Client: The landmark of this site is a tyrosine on a strand of the target, the Coenzyme Q-binding protein COQ10 START domain-containing protein from Enterobacteriaceae.

The target sequence: MYVIFKPIQNRIDMAYIKYFISVPYSVEQMFNLVNDINSYTKFLPGCNVSKILEKNNNELIAEMNIVSNGIVRSLITHNFFINNKSISILLVKGPFKSFYGYWEFIPITSTVSRIEYSSHYEFKSIFIEKIFNHIFKNKYKNIITAFISRAHVIYGTYRIL

The starting 63-residue minibinder: MKLKLNEKFARLRQKFFTPDGKPKPDLIPLVPGAKSFEDLPEEVKERRRKFFRSLNEEVKKYR

Co-folded model of the target and the binder:
Amino acid sequence: MYVIFKPIQNRIDMAYIKYFISVPYSVEQMFNLVNDINSYTKFLPGCNVSKILEKNNNELIAEMNIVSNGIVRSLITHNFFINNKSISILLVKGPFKSFYGYWEFIPITSTVSRIEYSSHYEFKSIFIEKIFNHIFKNKYKNIITAFISRAHVIYGTYRIL
Amino acid sequence: MKLKLNEKFARLRQKFFTPDGKPKPDLIPLVPGAKSFEDLPEEVKERRRKFFRSLNEEVKKYR
Repeated sequence: MYVIFKPIQNRIDMAYIKYFISVPYSVEQMFNLVNDINSYTKFLPGCNVSKILEKNNNELIAEMNIVSNGIVRSLITHNFFINNKSISILLVKGPFKSFYGYWEFIPITSTVSRIEYSSHYEFKSIFIEKIFNHIFKNKYKNIITAFISRAHVIYGTYRIL
Repeated sequence: MKLKLNEKFARLRQKFFTPDGKPKPDLIPLVPGAKSFEDLPEEVKERRRKFFRSLNEEVKKYR
């Protein structure tokens, strides 16, 4: 007979996600939207702090939070980017054991682009994972769909100016 | 705590990333058809764990 206690048997392992979609917006429009970190609180559910702390021509440091099920965690990121092409996201502080995010902006035509987001991440604990992983893994309501919905609001076809 | 951009970030980028901002390919092999981390061969999983955990340890030095 062995003693069963409920240890953390399901150790957090690394996750990998990749999402992509083509949108009727240019790479410049989509890059500027994603790189406009100060605007995130306007449209990202569960984000009520988002600000650039320092920025230059190819990199920035940002502070933001994520809120889910009444639980709040702060994030500090270092992002480096190539204008209209890519954004790489490193996590300086947050609820992750490791994190890397990558946006790629691929022109199809001058007015149509393919947007890719990928990430490797490990949460610090299974408890945190259960609270926040839906932000990354829900195929119908995730990071890329929030930005696409925002793009429709600010660039949508019936407001061409 | 107030973080500032500095040369440590540039050295970190040069260590882990190609100039176009992607992880260096000799450290992260491609696996065609993989849709998730669980689809990867175990050797590739270990290389990705090592890469991204090492990256995070370096980034923590800026706190």

Consultant: That is target Tyr100, between the binder's central loop and second helix. Every structure and binding effect here is computed, and none is measured. Each variant is built on and compared with the current lead, initially the starting design.

Client: Characterise the binding outcome of Lys2 to Pro, Pro23 to Leu, Val31 to Ile and Arg48 to Met.

Consultant: Greatly impaired predicted binding, with no reliable pose. In the lead, Pro23 rests against target Tyr100 and Arg48 hydrogen-bonds to target His120, which methionine is poorly suited to do. No single substitution can be blamed.

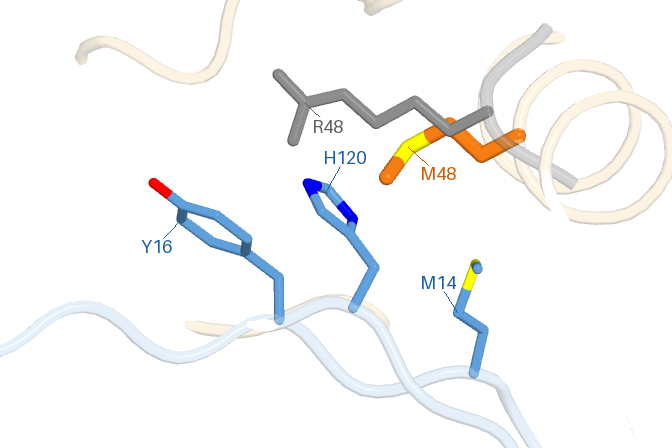
Arg48 to Met near target Met14, Tyr16 and His120, with the old side chain gray, the new one orange and target residues blue. These views use one predicted model apiece and draw its polar contacts as dashes; a bond that most other predictions lack is treated as absent in the text.

Client: Leu3 to Asp, Pro23 to Asn, Leu55 to Glu and Val59 to Ile would impair recognition. True?

Consultant: True, predicted recognition suffers badly and the placement is uncertain. Leu3 and Leu55 cover a greasy patch including target Ile61, Leu90 and Val92, where carboxylates are probably costly to bury.

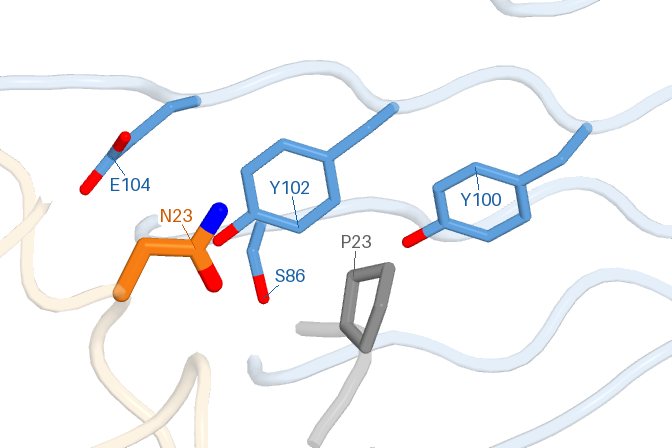
Pro23 to Asn, laid onto the earlier pose, near target Tyr100 and Tyr102.

Client: Are Lys4 to His, Lys22 to Met, Ser36 to Trp and Arg48 to Tyr bad news for binding?

Consultant: Yes, very bad in the model, which finds no dependable pose. Methionine cannot keep Lys22's salt bridge to target Glu104, though the other substitutions may contribute.

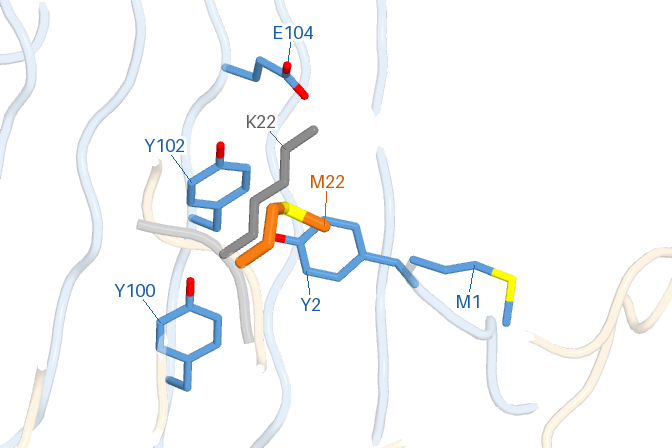
Lys22 to Met near target Tyr100, Tyr102 and Glu104.

Client: How does binding shift, if at all, with Lys4 to Pro, Leu5 to Asn, Phe52 to Lys and Arg63 to Pro?

Consultant: Predicted binding shifts far downward, without a settled pose. Leu5 nestles by target Leu60 and Ile61, and Phe52 by target Met14, Tyr100 and His120. Polar replacements plausibly suit neither spot.

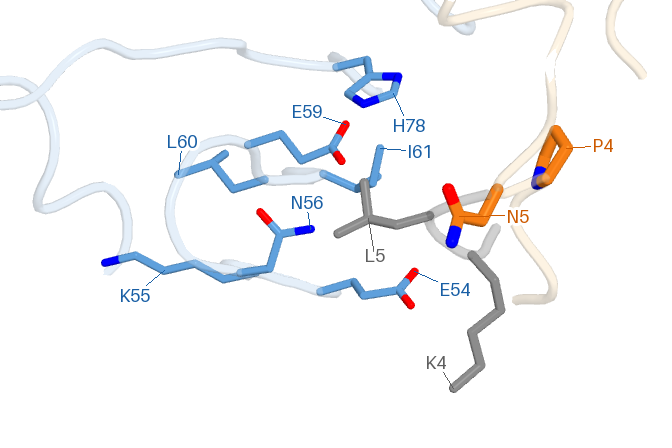
Leu5 to Asn and Lys4 to Pro near target Glu54, Ile61 and His78.

Client: Characterise Phe16 to Arg, Phe17 to Leu, Pro23 to Ile and Asn56 to Glu.

Consultant: Severely impaired predicted binding, and no trustworthy pose. Phe17 and Pro23 both meet target Tyr100 in the lead, while Asn56 hydrogen-bonds to the backbone of target Lys97. Glutamate lacks that amide donor, one possible cause among several.

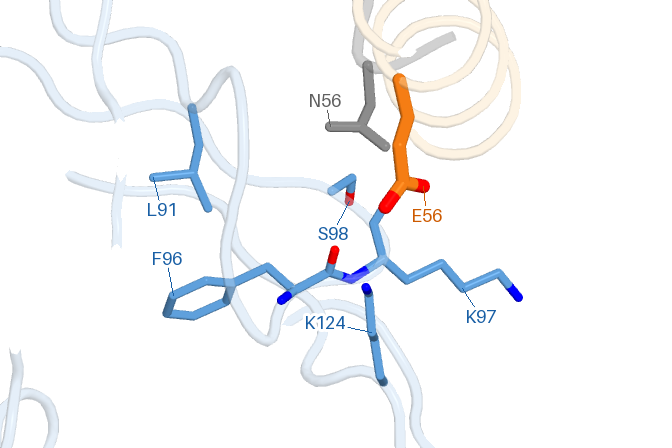
Asn56 to Glu, laid onto the earlier pose, near target Lys97 and Ser98.

Client: Phe37 to Asp with Arg48 to Lys would impair recognition. True?

Consultant: True, modelled recognition is plainly impaired. Phe37 spans target Met14, Ala15 and Tyr16, whereas Asp37 reaches only Tyr16. Lys48 keeps the bond to target His120, but Val59 leaves target Leu90. The starting design remains the lead.

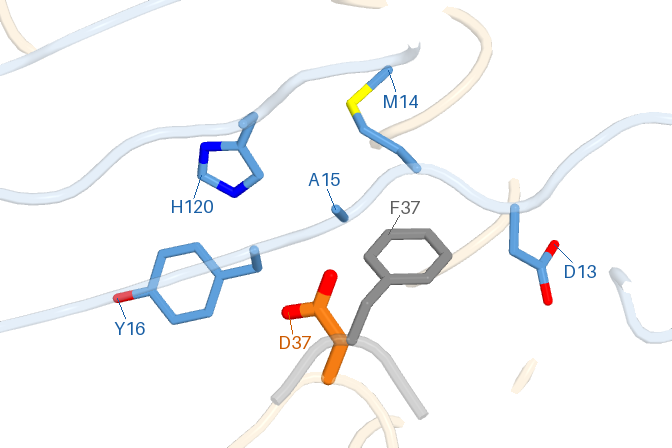
Phe37 to Asp near target Met14, Ala15 and Tyr16.

Client: Are Leu5 to Phe, Phe9 to Tyr, Ser36 to Pro and Arg48 to Ala bad news?

Consultant: Yes, predicted binding is far poorer and the pose unresolved. Phenylalanine may crowd Leu5's niche beside target Ile61, and alanine cannot hydrogen-bond through its side chain to target His120.

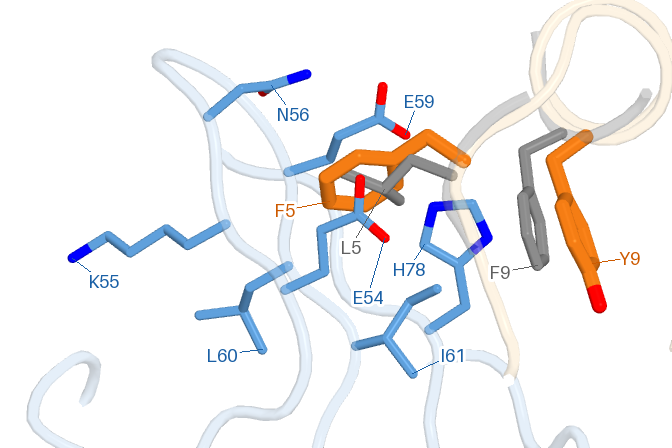
Leu5 to Phe and Phe9 to Tyr near target Glu54, Ile61 and His78.

Client: How does binding shift with Asn56 to Ile?

Consultant: Sharply downward, by prediction. Isoleucine still touches target Lys97 and Ser98 but loses the hydrogen bond to the Lys97 backbone. New contacts by Leu5 and Phe37 do not compensate, suggesting that this polar link matters.

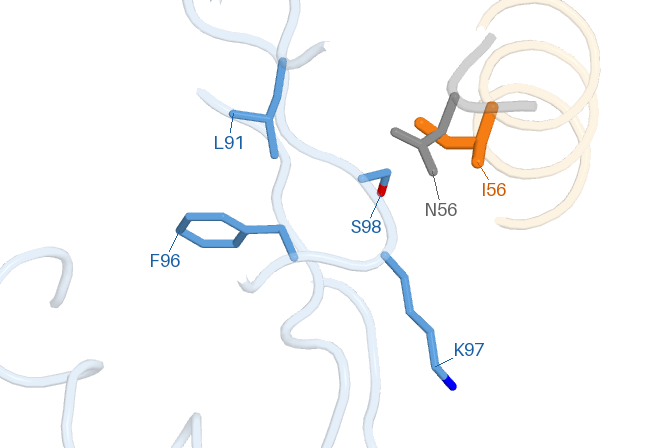
Asn56 to Ile near target Lys97 and Ser98.

Client: Characterise Phe17 to Leu, Asp20 to Glu, Lys22 to Arg and Arg63 to Phe.

Consultant: Improved predicted binding, making this the current lead. Glu20 gains backbone hydrogen bonds to target Ser86 and Tyr102, and Arg22 keeps the salt bridge to target Glu104. Phe63 covers target Ile61 as well as Val92, a natural match for a nonpolar ring. Leu17 gives up most of Phe17's contact. The credit cannot be divided.

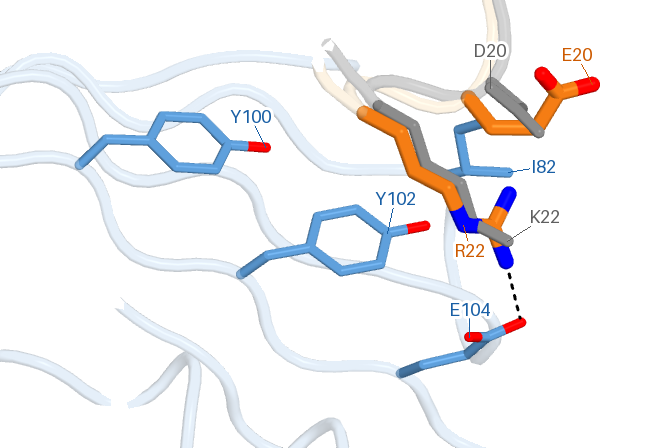
Asp20 to Glu and Lys22 to Arg near target Ile82, Tyr102 and Glu104.

Client: Lys35 to Ser would impair recognition. True?

Consultant: Not true; predicted recognition stays about steady. Either residue only grazes target Tyr16, so the lead keeps Lys35.

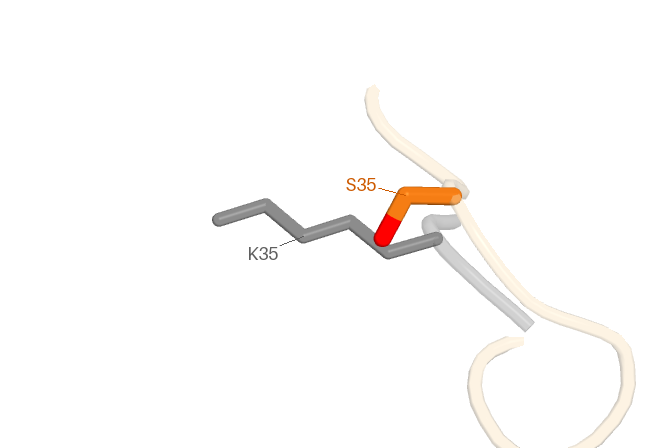
Lys35 to Ser, with no target residue close enough to draw.

Client: Are Pro19 to Ile, Arg48 to His, Asn56 to Leu and Phe63 to Asn bad news?

Consultant: Yes, predicted binding drops steeply, with no credible pose. Leucine, like isoleucine, removes the amide at position 56, and Asn63 is a poor match for target Ile61 and Val92.

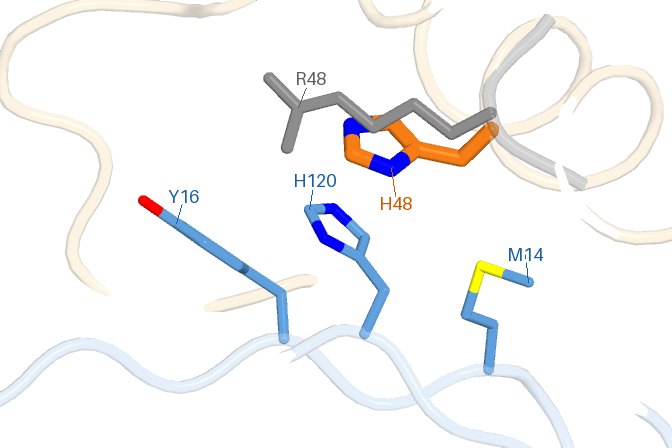
Arg48 to His, laid onto the earlier pose, near target Met14, Tyr16 and His120.

Client: How does binding shift with Phe37 to Asp alone?

Consultant: Upward in the prediction, giving a new lead. Asp37 trades the ring's broad contact for backbone pairing with target Tyr16 and a salt bridge to target Lys137. Lys35 also pairs with the backbone of target Lys18, so the loop seems to dock along the strand, although Arg48 leaves target His120. The earlier Asp37 variant had Lys48 and a different background, so context evidently matters.

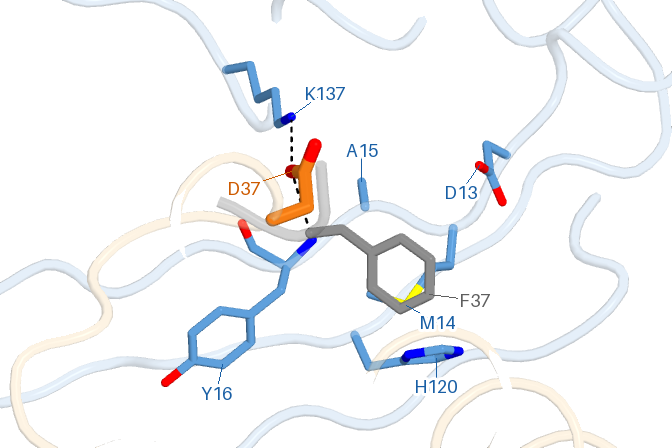
Phe37 to Asp near target Ala15, Tyr16 and Lys137.

Client: Characterise Lys4 to Pro with Tyr62 to Leu.

Consultant: Improved predicted binding, and both carry forward. Lys4 hardly engages the target, whereas Pro4 sits against target His78. Leu3 takes over Leu5's backbone bond to target Glu54, and the binder's Met1 reaches target Ile61. Proline may steady this arrangement. Position 62 has no lasting contact either way, but its contribution cannot be excluded.

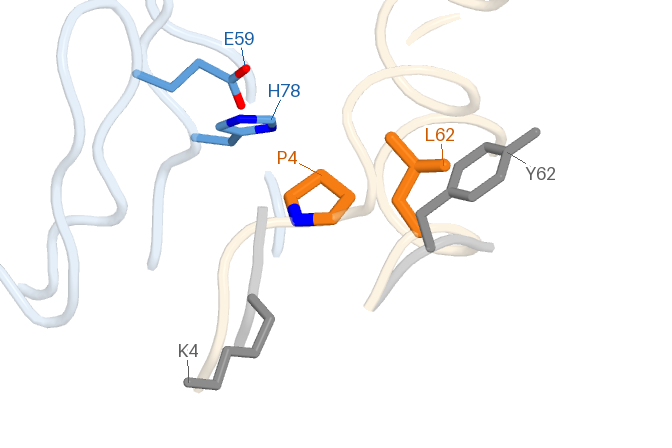
Lys4 to Pro and Tyr62 to Leu, with the old binder laid onto the new pose, alongside target Glu59 and His78.

Client: Pro4 to Leu, Arg48 to Tyr, Arg49 to Lys and Phe52 to Leu would impair recognition. True?

Consultant: True, and heavily so in the model. Position 4 leaves target His78, Lys49 loses target Glu122, and the new Met1 and Leu3 attachments loosen. Tyr48 and Leu52 touch more of the target, so broader contact alone seems insufficient.

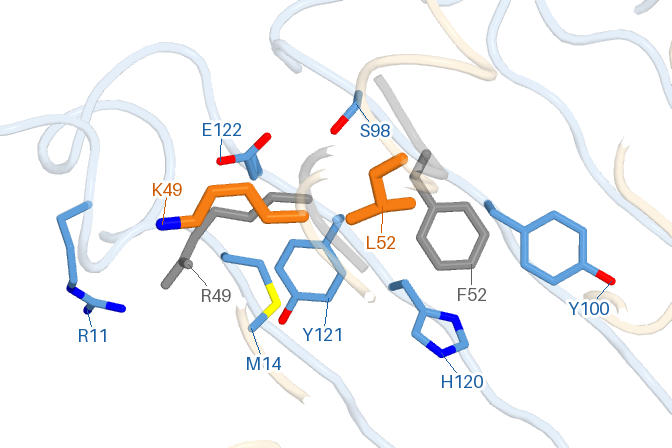
Phe52 to Leu and Arg49 to Lys near target Tyr100, His120 and Glu122.

Client: Are Phe9 to His and Pro23 to Tyr bad news?

Consultant: Yes, predicted binding is much weaker. His9 hydrogen-bonds to target Glu59 but abandons target Phe80 and Leu90, perhaps a poor exchange for nonpolar burial. Tyr23 stays against target Tyr100 and adds a backbone bond, yet could also disturb the loop.

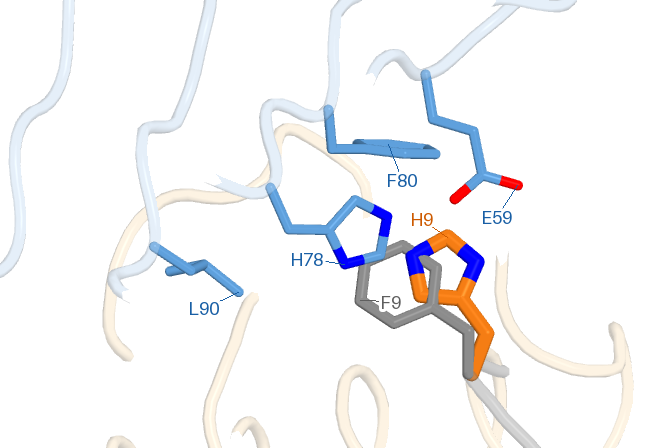
Phe9 to His near target Glu59, His78, Phe80 and Leu90.

Client: How does binding shift with Arg22 to Lys?

Consultant: Far downward, the model predicts, and the binder moves. Arg22 lies against target Tyr102 and pairs with Glu104, while Lys22 meets target Ile82 instead. Arginine's flat guanidinium may serve both partners better in this lead, though lysine manages both in the starting design.

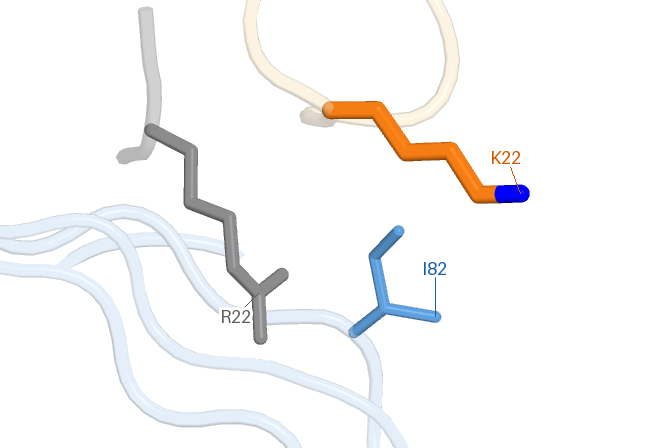
Arg22 to Lys, with the old binder laid onto the new pose, near target Ile82.

Client: Characterise Leu3 to Tyr with Arg49 to Lys.

Consultant: Essentially unchanged predicted binding, so the lead stands. The pose moves, Tyr3 settles on target Ile76 and Val92, and Leu5 reclaims the bond to target Glu54, which may compensate. Lys49 loses Arg49's contacts with target Met14 and Glu122.

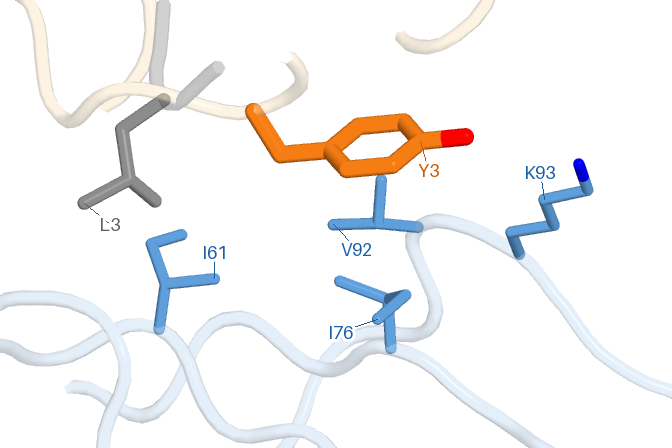
Leu3 to Tyr, with the old binder laid onto the new pose, near target Ile76 and Val92.

Client: Leu3 to Glu, Phe9 to Tyr, Arg49 to Gln and Asn56 to Lys would impair recognition. True?

Consultant: True, predicted recognition is greatly impaired and the pose changes. Glu3 disengages, possibly repelled by target Glu54 and Glu59. Tyr9 leaves target Phe80 and Leu90, Gln49 only brushes target Met14, and Lys56 loses the bond that Asn56 now makes to the backbone of target Phe99.

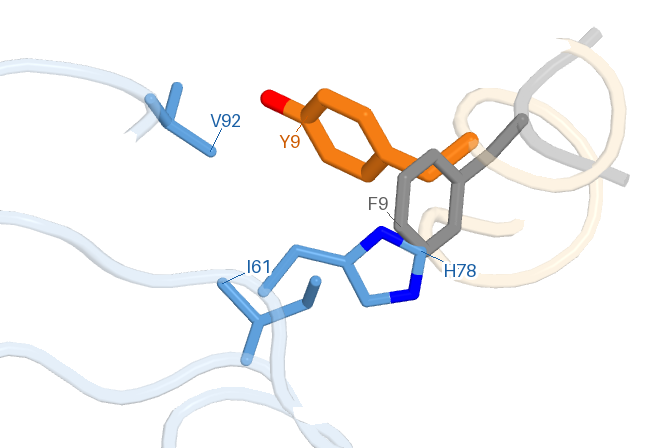
Phe9 to Tyr, with the old binder laid onto the new pose, near target Ile61, His78 and Val92.

Client: Are Arg22 to Lys, Asp37 to Trp, Arg49 to Glu and Phe52 to Leu bad news?

Consultant: Yes, predicted binding falls a long way as the binder repositions. Trp37 keeps the backbone pairing but loses the salt bridge to target Lys137. Glu49 leaves target Glu122, and Leu52 leaves target Tyr100. Lys22 retains its partners here, so its contacts do not explain the decline.

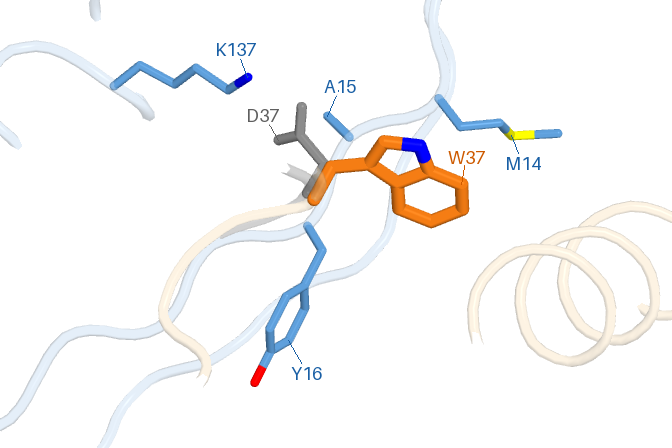
Asp37 to Trp near target Met14, Tyr16 and Lys137.

Client: Which design is best overall?

Consultant: The lead carrying Pro4, Leu17, Glu20, Arg22, Asp37, Leu62 and Phe63. Its predicted binding is far better than the starting design's, with a confidently modelled interface.

Its sequence: MKLPLNEKFARLRQKFLTPEGRPKPDLIPLVPGAKSDEDLPEEVKERRRKFFRSLNEEVKKLF

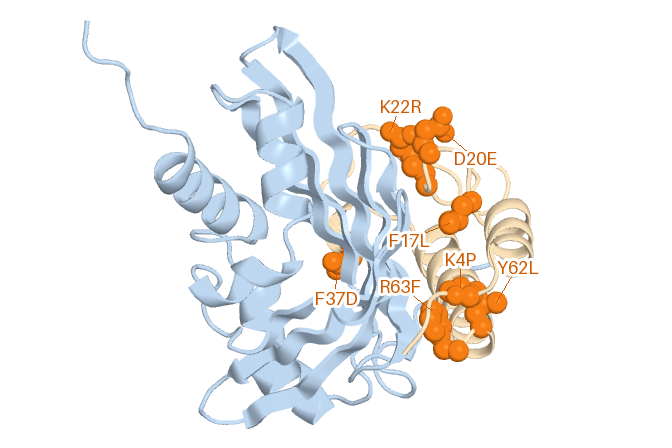
The final complex, with the target pale blue, the binder pale orange and side chains that differ from the start as orange spheres.

Client: What does this target want from a binder?

Consultant: The predictions favor nonpolar side chains at binder positions 3, 9, 59 and 63, covering target Ile61, Phe80, Leu90 and Val92, with Pro4 beside target His78 and Pro23 and Phe52 against target Tyr100. Most of that evidence comes from combined substitutions.

Single substitutions support three polar anchors: Arg22 for target Tyr102 and Glu104, Asp37 for target Tyr16 and Lys137 in this background, and Asn56 for the target backbone around Lys97 to Phe99. Position 35 tolerates serine in the lead where it is tried.

The predictions argue against acids at position 3, polar groups on the greasy patch, and losing Asn56's amide. Every variant replacing Arg48 or Pro23 also fares worse, though neither is changed alone, so keeping both is the cautious choice.